Human YbeY is an endoribonuclease, an enzyme that cuts within RNA strands. The site considered here spans several of its beta strands and the neighbouring helices and loops, where hydrophobic side chains lie among charged ones.

Target sequence: MSLVIRNLQRVIPIRRAPLRSKIEIVRRILGVQKFDLGIICVDNKNIQHINRIYRDRNVPTDVLSFPFHEHLKAGEFPQPDFPDDYNLGDIFLGVEYIFHQCKENEDYNDVLTVTATHGLCHLLGFTHGTEAEWQQMFQKEKAVLDELGRRTGTRLQPLTRGLFGGS

The binder was a 119-residue nanobody, starting from this sequence: EVQLVESGGGVVQPGGSLRLSCAASGFSLSWARLYWYRQAAGIERELIASITIVDLTYYVDSVKGRFTISRDNSENTMYLQMNSLRAEDTGLYYCAARPPGRSPGSPYWGQGTLVTVSS

Nothing was tested at the bench, so all structures and effects on binding are computed predictions. Each round edited the best design so far, called the reference. Residues are numbered sequentially along each chain, not by an antibody scheme.

Round 1 tried p.Tyr58His in CDR2, and its predicted affinity roughly equalled that of the reference. Tyrosine had rested against target Asp84, whereas histidine made a hydrogen bond to target Asp36. With contacts also gained and lost elsewhere, the exchange apparently balanced out, and the reference stayed.

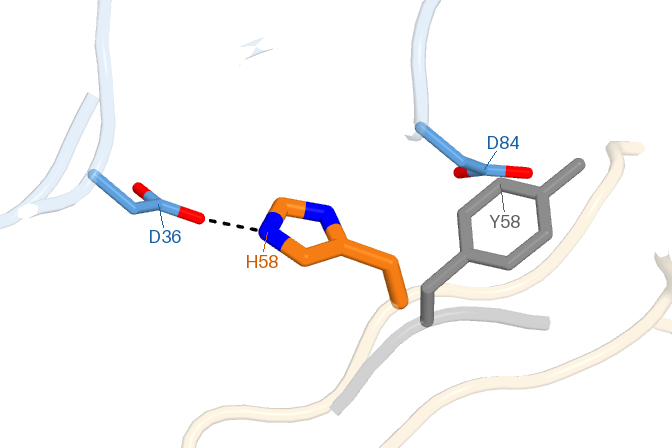
The p.Tyr58His edit, with the old side chain in gray, the new one in orange, and target Asp36 and Asp84 in blue. Throughout, dashed lines are the polar contacts of just the one model drawn; some don't hold up in repeat predictions, and the text doesn't count them.

Round 2 combined p.Trp31Tyr + p.Val54Ile + p.Pro104Gly. The computed verdict was a comparable binder, and it was not kept. The nanobody sat differently: CDR1 residue 31 left target Leu8 and Phe92 for His49 and Ile53, while staying on Ile50. CDR2 residue 54 lost its seat on the target's strands, and CDR3 residue 104 left target Glu70. The changed pose made the individual edits hard to judge.

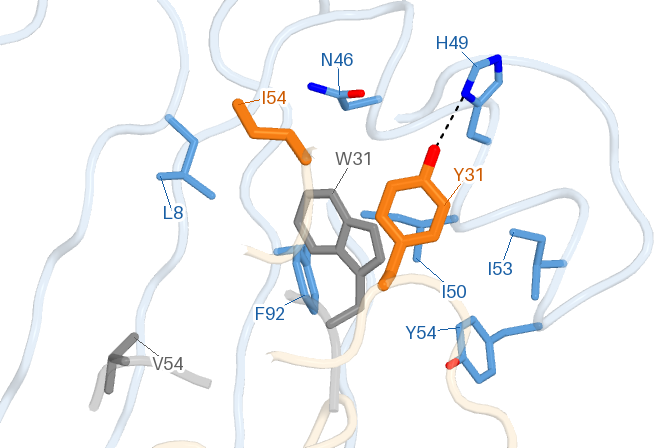
The p.Trp31Tyr + p.Val54Ile edits, with target residues including Leu8, His49, Ile50 and Phe92.

Round 3 brought p.Leu56Ile + p.Pro100Leu + p.Ser103Gly, and the prediction, in two words, was far better. In CDR3, Leu100 kept proline's contacts with target Tyr54 and Phe66 and also reached Phe92. Binder Ile56 kept the same partners as leucine, and residue 103 still only grazed target Glu70. Fuller coverage of the aromatic patch may have outweighed some packing lost elsewhere, though no edit was isolated. All three were carried forward.

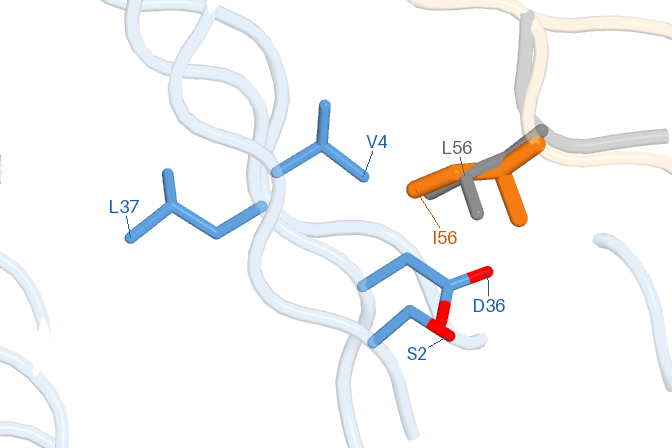
The p.Leu56Ile edit beside target Ser2, Val4, Asp36 and Leu37.

In round 4, the variant p.Trp31Ile + p.Tyr35Lys + p.Asp55Tyr was modelled as a weaker binder than the reference. Binder residue 31 traded target Leu8 and Phe92 for Tyr54, and residue 55 merely leaned on target Arg6 where it had formed a salt bridge. Binder Lys35 gained a salt bridge to target Asp84. Losing the charge pair at Arg6 or the broad tryptophan ring could have contributed to the decline, and the set was dropped.

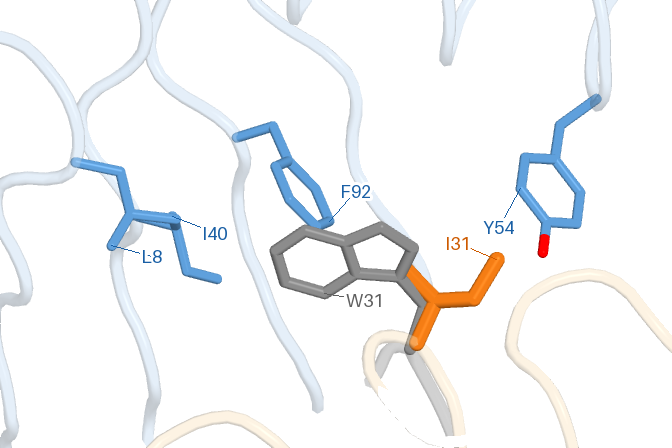
The p.Trp31Ile edit among target Leu8, Ile40, Tyr54 and Phe92.

Round 5's p.Arg33Tyr + p.Leu100Ile + p.Arg102Tyr made the binder slightly superior to the reference in predicted binding. In CDR1, Arg33 had formed a salt bridge with target Asp90 and a hydrogen bond to the Phe66 backbone. Tyrosine instead hydrogen-bonded to Asp90, while still lying against target Phe68. Binder Ile100 retained its aromatic partners, and residue 102 remained peripheral. These contacts did not clearly explain the small gain, but the variant became the reference.

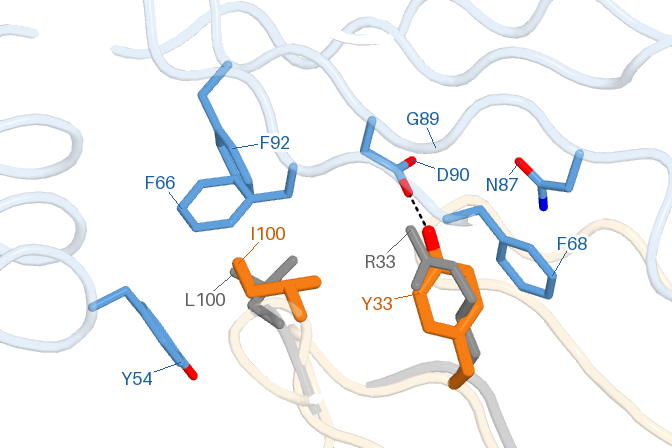
The p.Arg33Tyr + p.Leu100Ile edits, with target residues including Tyr54, Phe66, Phe68, Asp90 and Phe92.

Swapped into the reference in round 6, p.Tyr35Arg + p.Ile56Lys + p.Tyr58His left computed binding essentially unaltered. Binder Arg35 and Lys56 formed salt bridges with target Asp85 and Asp36, respectively, and binder His58 hydrogen-bonded to Asp36. Polar groups must shed water to pair up, which may be why the new bonds brought no net benefit. The edits were set aside.

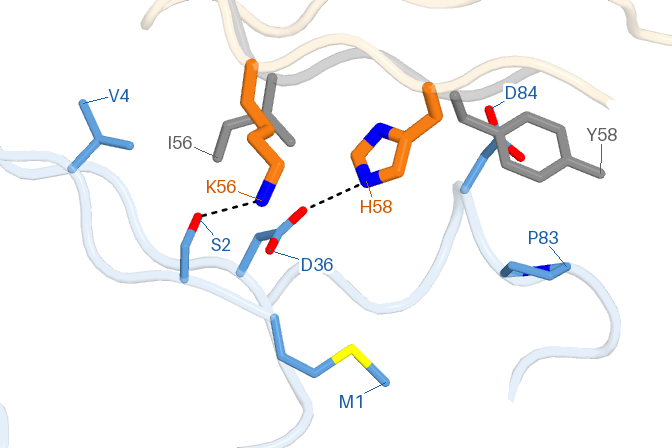
The p.Ile56Lys + p.Tyr58His edits near target Ser2, Val4, Asp36, Pro83 and Asp84.

Round 7 tested p.Gly103Lys alone, and its predicted affinity exceeded that of the reference. Glycine had scarcely reached target Glu70, while lysine lay against target Tyr54, and binder Arg98 gained a salt bridge to Glu70. Lysine's long hydrocarbon stem can cover an aromatic ring, so the benefit may have come from extra packing, an adjustment of CDR3, or both. The edit was kept.

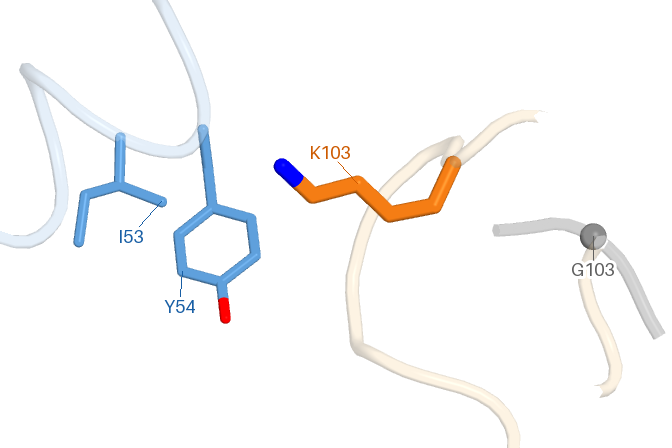
The p.Gly103Lys edit beside target Ile53 and Tyr54, with the old binder laid onto the new pose.

Round 8 was p.Ile53Phe, in CDR2. The predicted verdict was a severely impaired binder. Isoleucine had nestled against Ile40, Asp90 and Phe92 on the target's strands, but with phenylalanine the nanobody could not be placed reliably. A rigid ring was probably too bulky for that space, and isoleucine stayed.

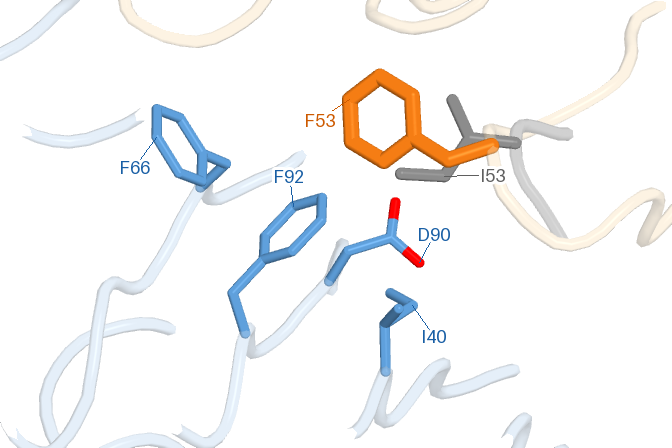
The p.Ile53Phe edit with target Ile40, Phe66, Asp90 and Phe92.

For round 9's p.Tyr33Ala + p.Ile100Trp + p.Gly101Lys, the short version of the prediction was far worse. No dependable pose emerged, so there were no new contacts to read. Alanine removed the group that had met target Phe68 and Asp90, tryptophan may have crowded the aromatic patch, and replacing glycine may have constrained CDR3. The blame could not be apportioned, and none was retained.

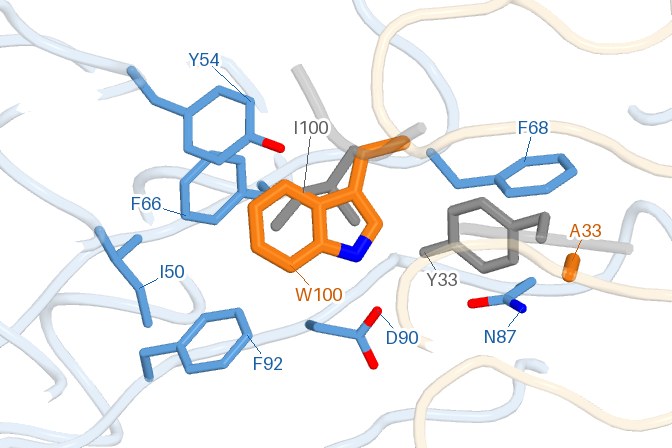
The p.Tyr33Ala + p.Ile100Trp edits, with target residues including Tyr54, Phe66, Phe68 and Asp90.

In round 10, p.Tyr33Ser was modelled as a much weaker binder than the reference. Serine made no lasting contact where tyrosine had engaged target Phe68 and Asp90. The salt bridges from binder Asp55 and Arg98 also disappeared, although binder Lys103 picked up target Glu70. Serine has a hydroxyl too, but presumably lacked the reach and packing surface that both tyrosine and arginine offered. Tyrosine stayed.

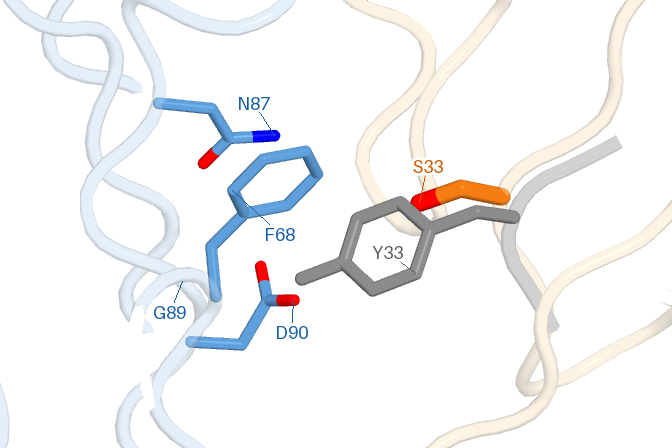
The p.Tyr33Ser edit with target Phe68, Asn87, Gly89 and Asp90.

Round 11's p.Thr52Asn + p.Ile53Tyr + p.Ile100Val made the binder far inferior in expected binding, and was discarded. The complex had no trustworthy arrangement. Binder Thr52 had only brushed target Asn87, and valine offered less surface to the aromatic patch. Given round 8, a ring at binder position 53 was the leading suspect, though the other edits could have contributed.

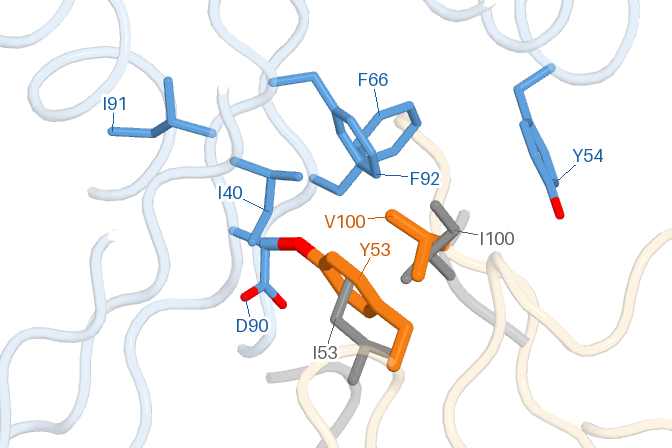
The p.Ile53Tyr + p.Ile100Val edits, with target residues including Ile40, Tyr54, Phe66, Asp90 and Phe92.

Introduced in round 12, p.Ile100Met made little difference to predicted binding and was not adopted. Methionine covered target Tyr54, Phe66 and Phe92 as isoleucine had, suggesting that the patch accepted a flexible hydrophobic chain as readily as a branched one. Binder Ile53 lost some packing and binder Lys103 left target Tyr54, so that lysine contact may not have been the whole story in round 7.

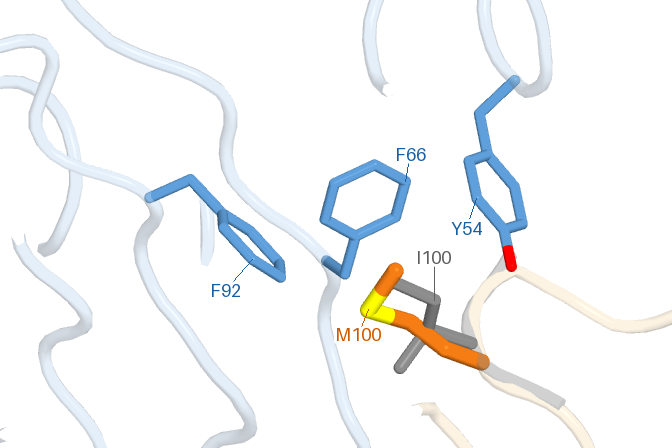
The p.Ile100Met edit against target Tyr54, Phe66 and Phe92.

In round 13, the affinity computed for p.Ile53Val + p.Tyr58Lys + p.Ile100Leu about matched that of the reference, which stood. Binder Val53 kept only target Asp90, and binder Leu100 lost target Tyr54. Binder Lys58 added a salt bridge to target Asp36 and a hydrogen bond to the Pro83 backbone, possibly offsetting those losses. In this company, at least, shrinking binder residue 53 was tolerated.

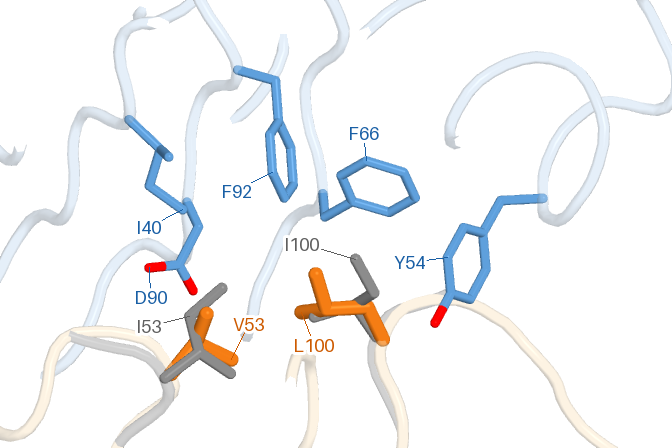
The p.Ile53Val + p.Ile100Leu edits among target Ile40, Tyr54, Phe66, Asp90 and Phe92.

Round 14 tried p.Tyr58Asn. The modelled verdict was a roughly equivalent binder, leaving the reference in place. Asparagine stayed against target Asp84 but gave up Pro83, and binder Arg98 lost its salt bridge to target Glu70. Neither contact appeared essential.

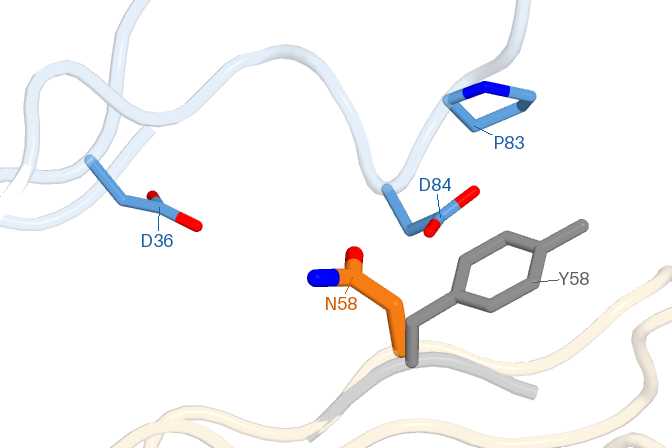
The p.Tyr58Asn edit near target Asp36, Pro83 and Asp84.

The best design overall was the round 7 variant, differing from the start by p.Arg33Tyr + p.Leu56Ile + p.Pro100Ile + p.Arg102Tyr + p.Ser103Lys. It was predicted to bind far better than the start, with a confidently modelled interface.

Its sequence: EVQLVESGGGVVQPGGSLRLSCAASGFSLSWAYLYWYRQAAGIERELIASITIVDITYYVDSVKGRFTISRDNSENTMYLQMNSLRAEDTGLYYCAARPIGYKPGSPYWGQGTLVTVSS

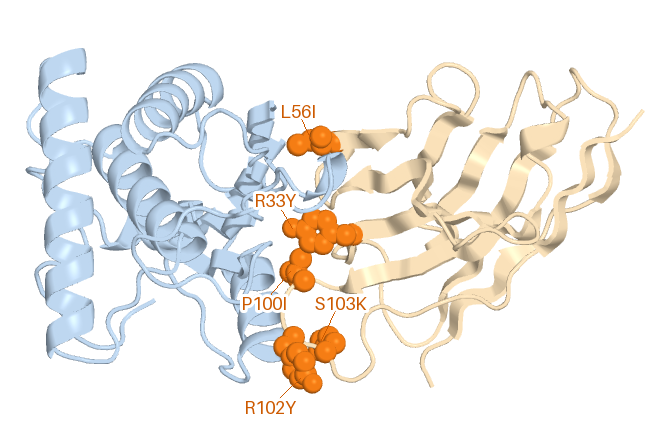
The whole final complex, with the target in pale blue, the binder in pale orange, and side chains that differ from the start as orange spheres.

Against this target, the predictions favored a well-fitted hydrophobic centre. That meant a compact aliphatic residue at binder position 53, facing target Ile40, Asp90 and Phe92, and isoleucine, leucine or methionine at position 100, facing the target's Tyr54, Phe66 and Phe92 patch. They also favored a side chain at binder position 33 long enough to engage target Phe68 and Asp90, such as tyrosine, and lysine over glycine at 103. Binder Trp31, Val54 and the Asp55 pairing with target Arg6 persisted in the best design, though none was tested alone.

Binder position 58 was permissive, and variants with extra salt bridges to target Asp36, Asp84 or Asp85 showed no net predicted gain. The clearest things to avoid, by these predictions, were an aromatic ring at binder position 53 and a small side chain at 33.